# Editing a nanobody against a Sphingobacterium DUF2383 protein

The target is a DUF2383 domain-containing protein from Sphingobacterium.

Target sequence: MGALSDKNIELLNDLIAINNDRIEGYAKAIDLVDKEKDIDIISLFEKIGQQSQQFKAALTPLLVREGERPTETHNTMGELYRMWMDTRIGIAGDDRYSILAACEKAEAVFEKIYVDIWRGATDMPEKLVDMIKSQSEVQKNTQAEVASLRDEHGPA

Starting nanobody, numbered sequentially along the chain: DVQLVESGGGLVQAGGSLRLSCAASGFTLSNYAMYWGRQAPGKGREWVSGIIRLRDLIAYASSVKGRFTISRDNAKNTLYLQMNNLKPEDTALYYCVKHSVDYNSDSGSFNIYDYWGQGTQVTVSS

Predicted complex (target, then binder):
């Protein structure tokens, strides 16, 4: 019988917050991309934003069902956001490789936080844990796609 | 389910114009980023233009900028590509493209992929 604990509600809000950060991060990354030469990168970044929107859409009804009050914790989320922004603006510049390398690093941090959050969910319903694990697996595949595009040698 | 049906291609002389249409069904087009891609004979696929949602902008490949115009009609759920001053190197199969995310709530799985229509041929004679 499945009322979520206050701790589990907090963890779900943390998942939503990190997806908000990811969407904003990729929107800002598009500002750096050469819009005439690197539409493939823009296409990938749009897919990632859409992926995070769908992750939130799957989580949000669970919070509403619990009578959720919007509460944010910013310890991990604030640090990830600042690291993402600093990495994106790095001195290595705004070339194709540098933008994708920064995004790959941000994806690695996102994955670590996602894994840490669901591992801390000791009394969460199994179906919900499985959904969160699935979101993490999908994001890990996206991280690999970003790395693959970074490593390509030239225009396709 | 999702369908993208391109039309409006054909044979045209260099300097001419064509307007491609992409009728979308199974989703509301205005809620998604939408793209035109093309594949010339013996070459890989390339992006031509896109309506970007994350930054509310329109992008054009340098080879078509100033000649092609992407647009959409939300009431008709249709994406357009107006192509002016066509050149022989614009000869290609043109595709309407949507990014898709499938979520299966029973299994918890998510899939993300590009959905490409069947394409419409544009042939530009010299």

All structures and outcomes described here are computed predictions, and none has been checked in the lab.

## 1. What happens with Leu57 to Phe and Ser109 to Thr?

Result: Predicted binding is much weaker than for the starting design, which remains the current lead.

The binder's Leu57, in the CDR2 loop, rests against target Lys35, while Ser109, in CDR3, only grazes target Ser134. Both edits add bulk, but the mutant cannot be placed reliably on the target, so there are no new contacts to explain the drop.

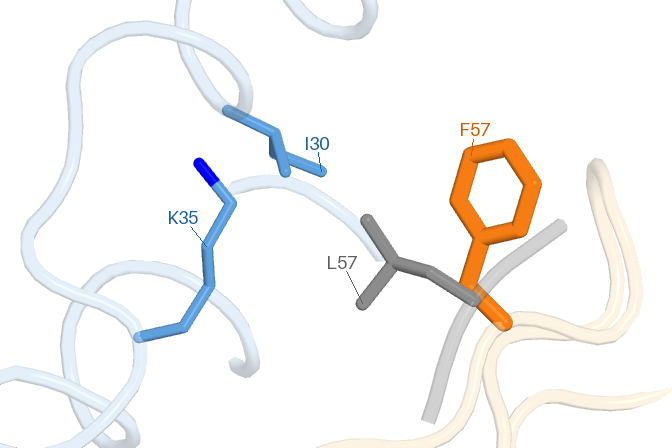
Leu57 to Phe beside target Ile30 and Lys35, with the old side chain in gray, the new one in orange and target residues in blue. Throughout, dashed lines are the polar contacts of just the one model drawn; the text counts only contacts that most of the models share.

## 2. How do Ile52 to Thr and Arg55 to Phe fare?

Result: Computed binding goes down sharply, and neither edit is kept.

In the current lead, Ile52 touches target Ile42 and Glu46. The binder's Arg55 forms a salt bridge with target Asp31 and a hydrogen bond to the backbone of target Ala27. The mutant's position is uncertain, but phenylalanine's side chain can make neither bond and threonine offers less hydrophobic surface, so either edit could be costly.

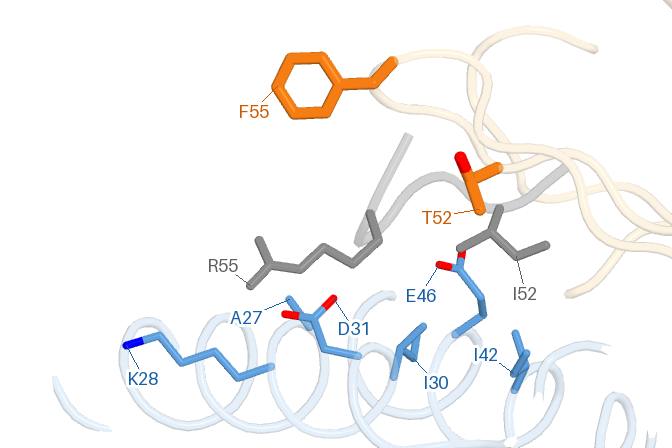
Ile52 to Thr and Arg55 to Phe, with target Ala27, Asp31, Ile42 and Glu46.

## 3. What do Ala33 to Tyr and Ile112 to His do?

Result: This mutant is a far poorer predicted binder than the current lead.

The binder's small Ala33, in CDR1, sits against target Glu46, and its Ile112, in CDR3, lies along target Lys47. No dependable complex emerges after the edits. Tyrosine may be too large for the space, or histidine may suit the lysine's hydrocarbon stem less well.

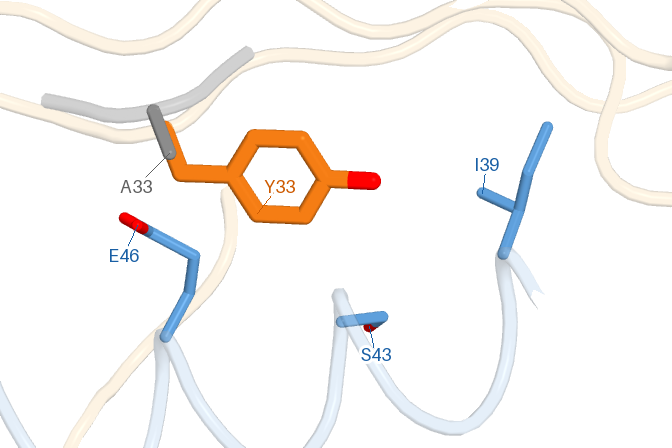
Ala33 to Tyr near target Ile39, Ser43 and Glu46.

## 4. What about Leu54 to Val with Gly108 to Leu?

Result: Predicted binding is greatly reduced, so the current lead stands.

Leu54 of CDR2 nestles among target Tyr26, Ala27, Ile30, Glu46 and Gly49. In CDR3, Gly108 hydrogen-bonds through its backbone to target Ser134. Shorter valine might underfill the first site, and leucine might crowd the second, though the mutant gives no trustworthy structure to check.

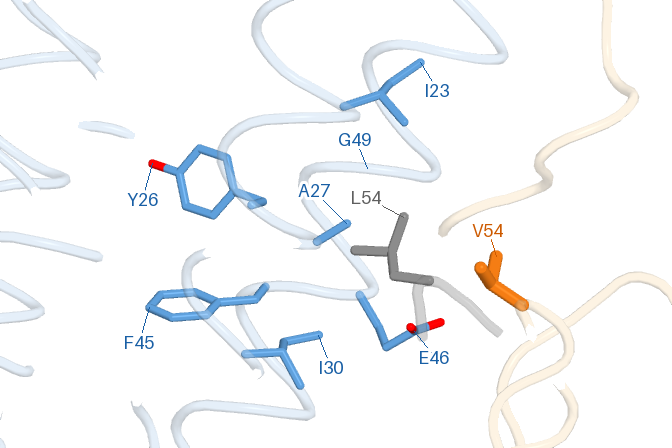
Leu54 to Val among target Tyr26, Ala27, Ile30, Glu46 and Gly49.

## 5. Where do Ile52 to Leu and Ser109 to Asp take the design?

Result: The mutant scores far below the current lead in predicted binding.

Leucine keeps the size of binder Ile52 but moves its branch point, which could spoil the fit against target Ile42 and Glu46. Aspartate adds a charge near target Ser134. With the new binding arrangement unresolved, neither edit can be singled out.

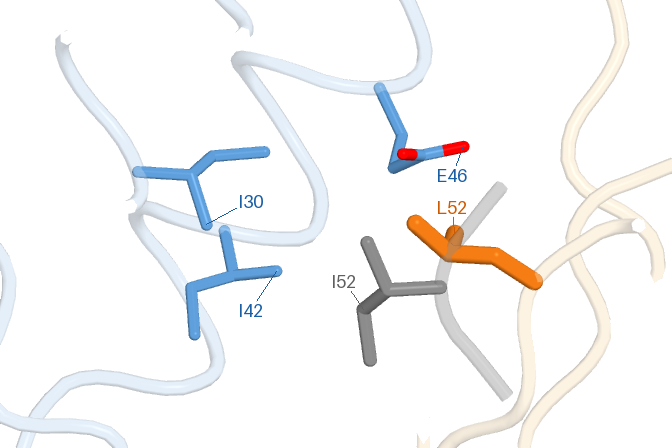
Ile52 to Leu beside target Ile30, Ile42 and Glu46.

## 6. What comes of Arg53 to Val, Leu57 to Phe and Gly108 to Asn?

Result: Predicted binding is improved, and all three edits enter the current lead.

In CDR2, Val53 keeps arginine's backbone hydrogen bond to target Glu46. The binder's Phe57 now reaches target Ile30 and Ile42 as well as Lys35, a hydrophobic surface suited to a broad ring. Its Asn108 trades glycine's backbone bond to target Ser134 for a hydrogen bond to the backbone of target Lys127, and also touches target Met131.

Elsewhere, binder Phe110 picks up target Ser134 and binder Ile112 reaches target Val138, while binder Tyr35 loses target Ile39. The wider packing plausibly helps, but Phe57 was also in mutant 1, so it does not guarantee a gain.

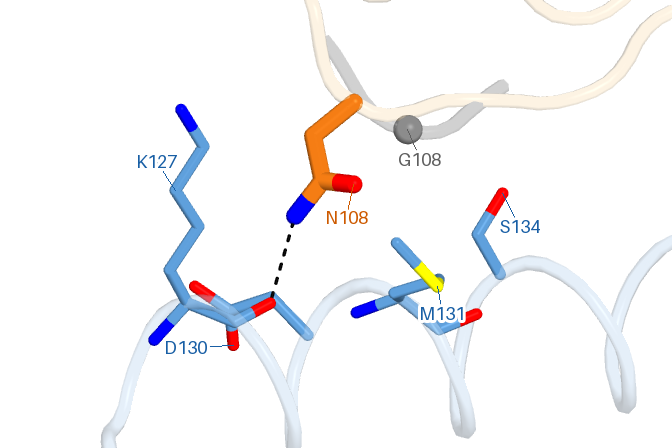
Gly108 to Asn with target Lys127, Asp130, Met131 and Ser134.

## 7. What is the effect of Asp56 to Asn and Ser109 to Thr?

Result: Computed binding goes down, and the edits are dropped.

Position 56 in CDR2 has no lasting contact with the target as either residue, and binder Thr109 skims target Ser134 just as serine does. The binder loses a negative charge, but the contacts do not explain the decline.

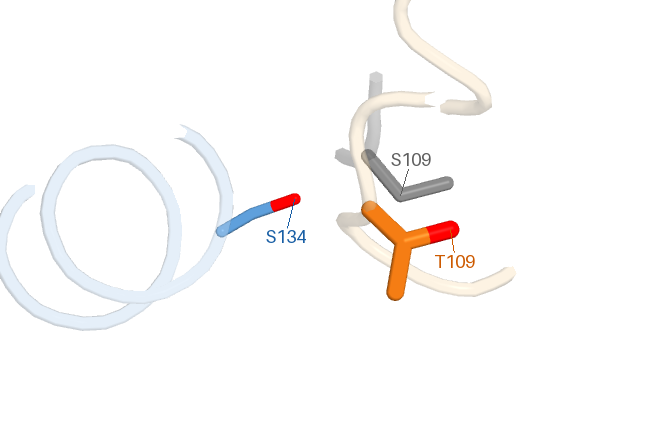
Ser109 to Thr next to target Ser134.

## 8. How does Ser109 to Thr pair with Ile112 to Val?

Result: Predicted binding is much weaker than for the current lead.

The binder's Ile112 spans target Lys47 and Val138, and valine, one carbon smaller, may not reach both. Binder position 109 has little contact to lose. This remains an inference, since the edits come together and the mutant's placement is unclear.

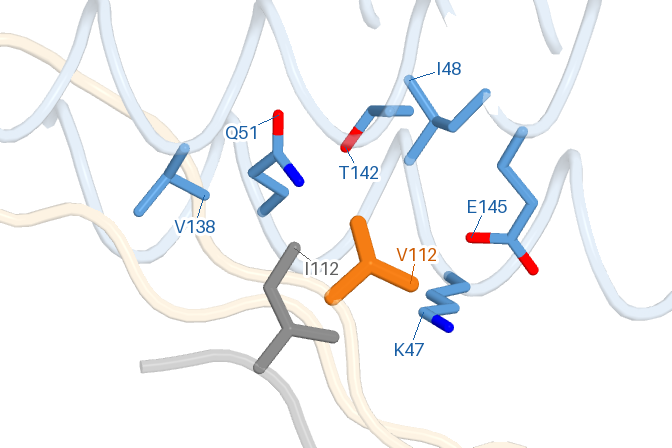
Ile112 to Val near target Lys47, Gln51 and Val138.

## 9. How does Ser100 to Ile pair with Ser109 to Thr?

Result: Computed binding goes up by a wide margin, making this mutant the current lead.

Neither serine nor isoleucine at CDR3 position 100 holds a steady contact, and binder position 109 still only brushes target Ser134. The changes appear nearby: binder His99 gains a hydrogen bond to the backbone of target Ser43 and contact with target Glu46, and binder Tyr103 meets target Ala58. Meanwhile, binder Phe110 lets go of target Ala58 and Ser134.

Both new side chains branch close to the backbone and may reshape the loop. Their own contacts do not account for the gain, and Thr109 also appeared in mutants 1, 7 and 8, all poorer predicted binders.

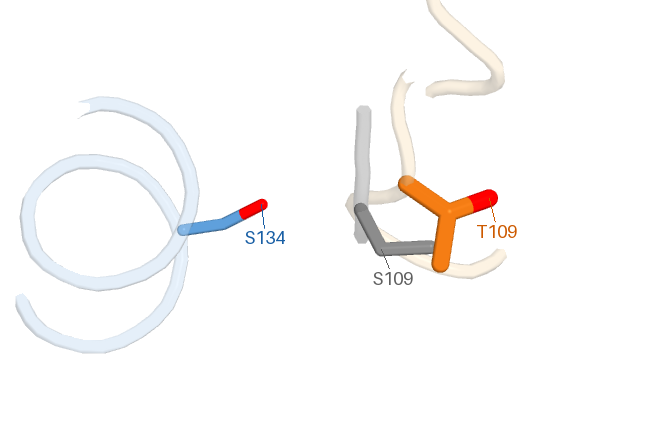
Ser109 to Thr alongside target Ser134.

## 10. What follows from Phe110 to Tyr and Asn111 to Thr?

Result: The mutant is a better predicted binder, and both CDR3 edits join the current lead.

The binder's Tyr110 preserves the ring's contacts with target Gln54, Phe55, Gln135 and Val138, adds target Ser134, and hydrogen-bonds to target Gln135. A ring with a hydroxyl seems well matched to this partly polar patch. Binder position 111 makes no consistent contact before or after, though an indirect contribution is possible.

Among other shifts, binder Asn108 moves its hydrogen bond from the backbone of target Lys127 to that of Asp130, and binder Tyr103 swaps target Met131 for Gln54.

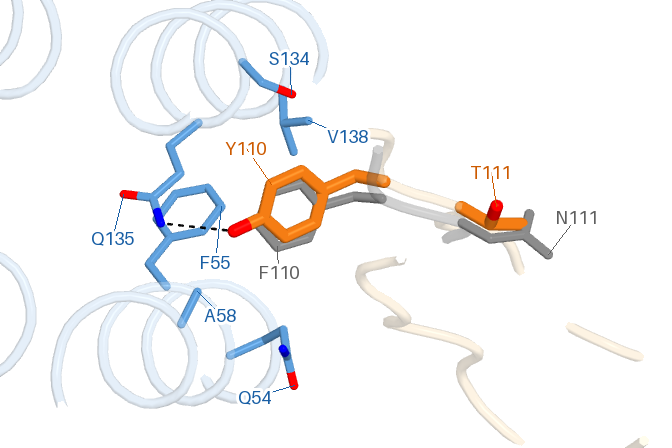
Phe110 to Tyr and Asn111 to Thr, with target Gln54, Phe55, Ser134, Gln135 and Val138.

## 11. What happens with Leu54 to Met and Ser105 to Asp?

Result: Predicted binding is greatly reduced, and the current lead stays.

Methionine is hydrophobic, but its long, flexible chain may fit less snugly than binder Leu54 beside target Tyr26 and Ile30. Ser105 in CDR3 has no stable target contact, although a new charge there could matter. The modelled complex is too uncertain to tell.

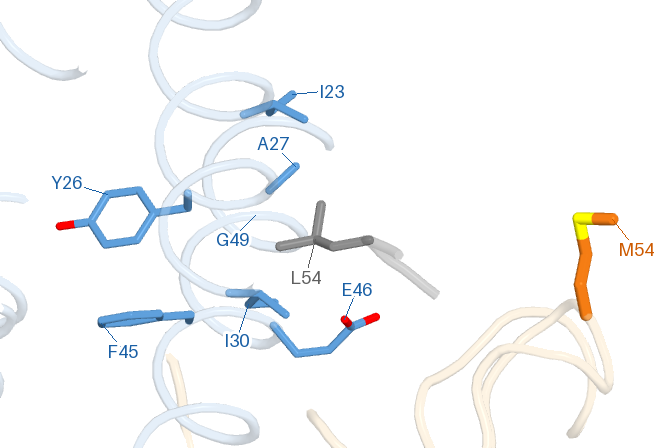
Leu54 to Met among target Tyr26, Ala27, Ile30 and Glu46.

## 12. How do Phe57 to Leu and Ser105 to Asp fare?

Result: This pair scores below the current lead in predicted binding.

Back as leucine, binder position 57 keeps target Lys35 but loses target Ile30 and Ile42, supporting the idea that the ring's reach is useful. The bond from binder Asn108 to target Asp130 also disappears. Binder Asp105, like serine, makes no regular contact, but it may share responsibility.

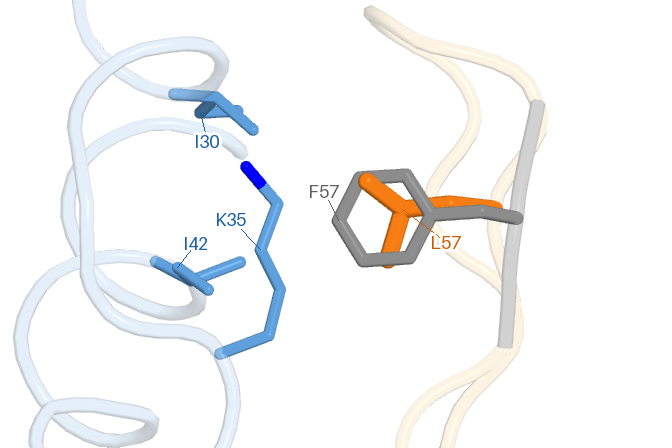
Phe57 to Leu beside target Ile30, Lys35 and Ile42.

## 13. What do Tyr35 to Asp, Tyr103 to Asp and Asp114 to Ser do?

Result: Computed binding goes down steeply, and nothing is carried forward.

In the current lead, Tyr35 of CDR1 leans on target Ser43. In CDR3, Tyr103 covers target Gln54 and Ala58, and Asp114 forms a salt bridge with target Lys47. The mutant has no well-defined binding position, perhaps because it gives up both aromatic packing and that charge pair.

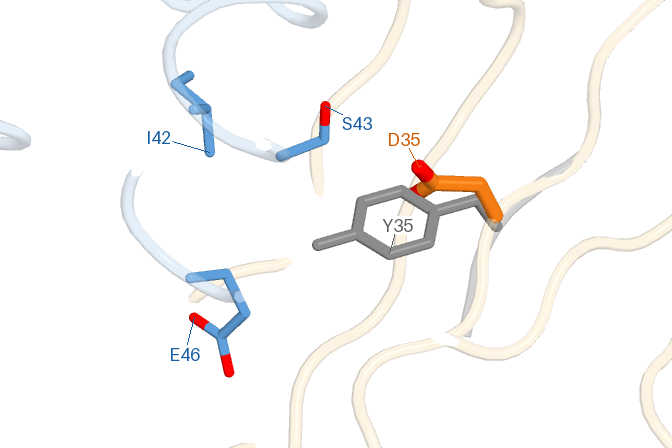
Tyr35 to Asp near target Ile42, Ser43 and Glu46.

## 14. What about Leu54 to Glu with Phe57 to Ser?

Result: The pair makes a much poorer predicted binder and is set aside.

The binder's Leu54 and Phe57 together cover hydrophobic surface around target Ile30. Polar replacements probably suit it badly, and glutamate would bring a like charge close to target Glu46. No reliable contacts can be assigned to the mutant.

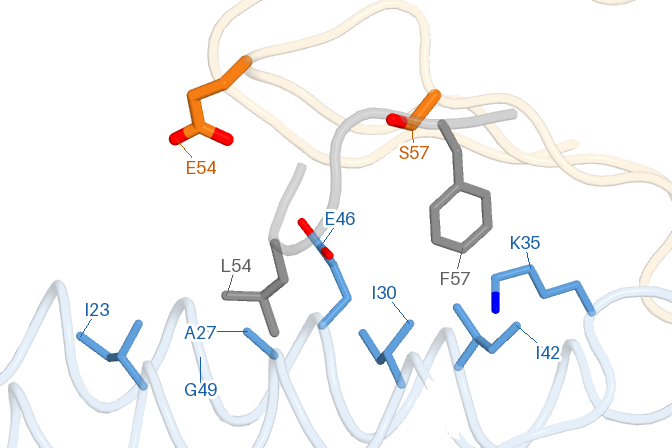
Leu54 to Glu and Phe57 to Ser, with target Ile30, Lys35, Ile42 and Glu46.

## 15. What is the effect of Leu54 to Phe and Tyr110 to Ser?

Result: Relative to the current lead, predicted binding is far weaker.

The binder's Phe54 retains most of leucine's contacts, gaining target Ile23 and losing Gly49. Its Ser110, however, touches only target Val138, giving up the rest of tyrosine's packing and the hydrogen bond to target Gln135. Losing that ring is the more visible change, but the larger residue at 54 may also carry a cost.

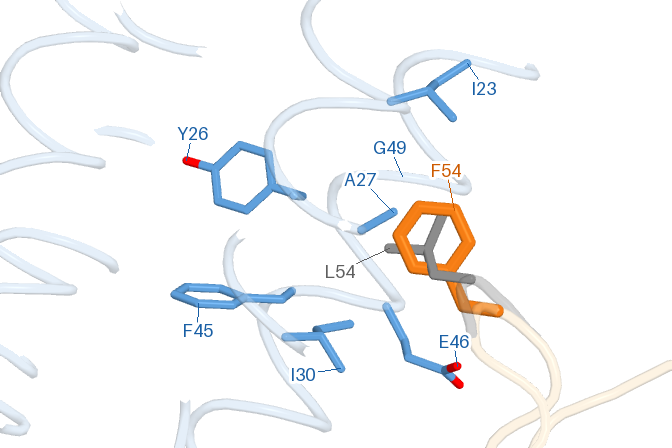
Leu54 to Phe among target Ile23, Tyr26, Ile30, Glu46 and Gly49.

## 16. What comes of Phe57 to Ile, Val101 to Pro and Tyr110 to Gly?

Result: Predicted binding is heavily reduced, leaving the current lead in place.

The edits remove the binder's rings facing target Ile42 and Phe55. Proline also constrains CDR3 where Val101 lies against target Gln50, Gln51 and Gln54. Lost packing or an altered loop could each explain why no convincing complex is found.

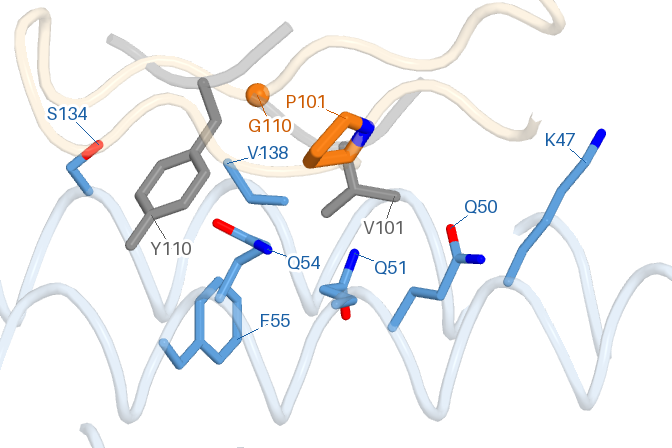
Val101 to Pro and Tyr110 to Gly, with target Gln50, Gln51, Gln54, Phe55 and Val138.

## 17. Where do Ala59 to Gln, Val101 to Leu and Asn108 to Glu take the design?

Result: In computed binding, the mutant scores far below the current lead.

Larger residues may not fit where Ala59 of CDR2 meets target Ile39, or where binder Val101 meets the target's glutamines. Glutamate's side chain also cannot donate the hydrogen bond that binder Asn108 gives to the backbone of target Asp130. These are only possibilities, as the mutant's orientation is uncertain.

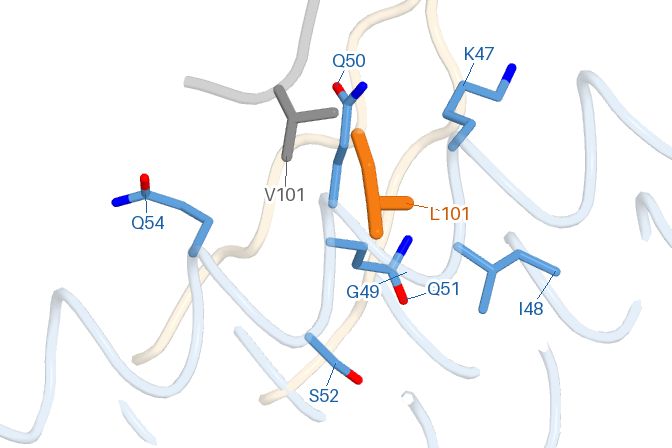
Val101 to Leu near target Gln50, Gln51 and Gln54.

## What does this target want from a binder?

The best design is mutant 10, a far better predicted binder than the start. It carries Arg53 to Val, Leu57 to Phe, Ser100 to Ile, Gly108 to Asn, Ser109 to Thr, Phe110 to Tyr and Asn111 to Thr, and its interface is modelled with confidence.

Final sequence: DVQLVESGGGLVQAGGSLRLSCAASGFTLSNYAMYWGRQAPGKGREWVSGIIVLRDFIAYASSVKGRFTISRDNAKNTLYLQMNNLKPEDTALYYCVKHIVDYNSDSNTYTIYDYWGQGTQVTVSS

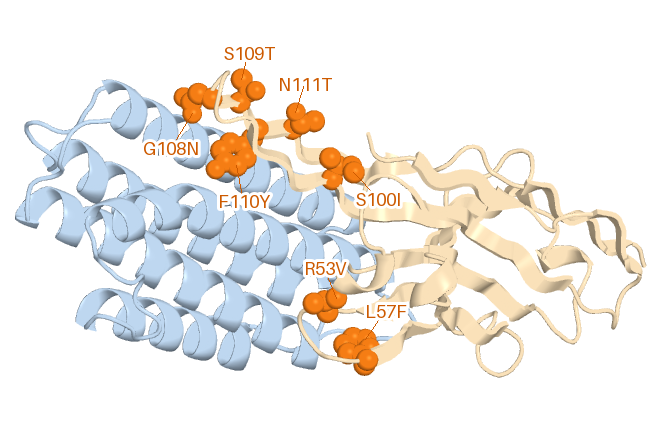
The whole final complex, with the target in pale blue, the binder in pale orange and side chains that differ from the start as orange spheres.

Every mutant combines edits, so preferences at single positions are inferred. In CDR2, the predictions favor hydrophobic cover around target Ile30 and Ile42, supplied by binder Ile52, Leu54 and Phe57. In CDR3, they favor compact Val101 against the target's glutamines, Ile112 along target Lys47, and an aromatic ring at 110 beside target Phe55 and Val138.

Polar partners complete the modelled interface. Binder His99, Asn108 and Tyr110 hydrogen-bond to target Ser43, Asp130 and Gln135, respectively. Binder Arg55, framework Lys65 and Asp114 pair with the opposite charges of target Asp31, Glu36 and Lys47.

The predictions argue against replacing binder Leu54, enlarging Ala33 or Ala59, breaking salt bridges, or trading interface rings for small or charged residues. Overall, they favor a close fit in shape as well as chemistry, with the effect of each edit judged alongside the others that accompany it.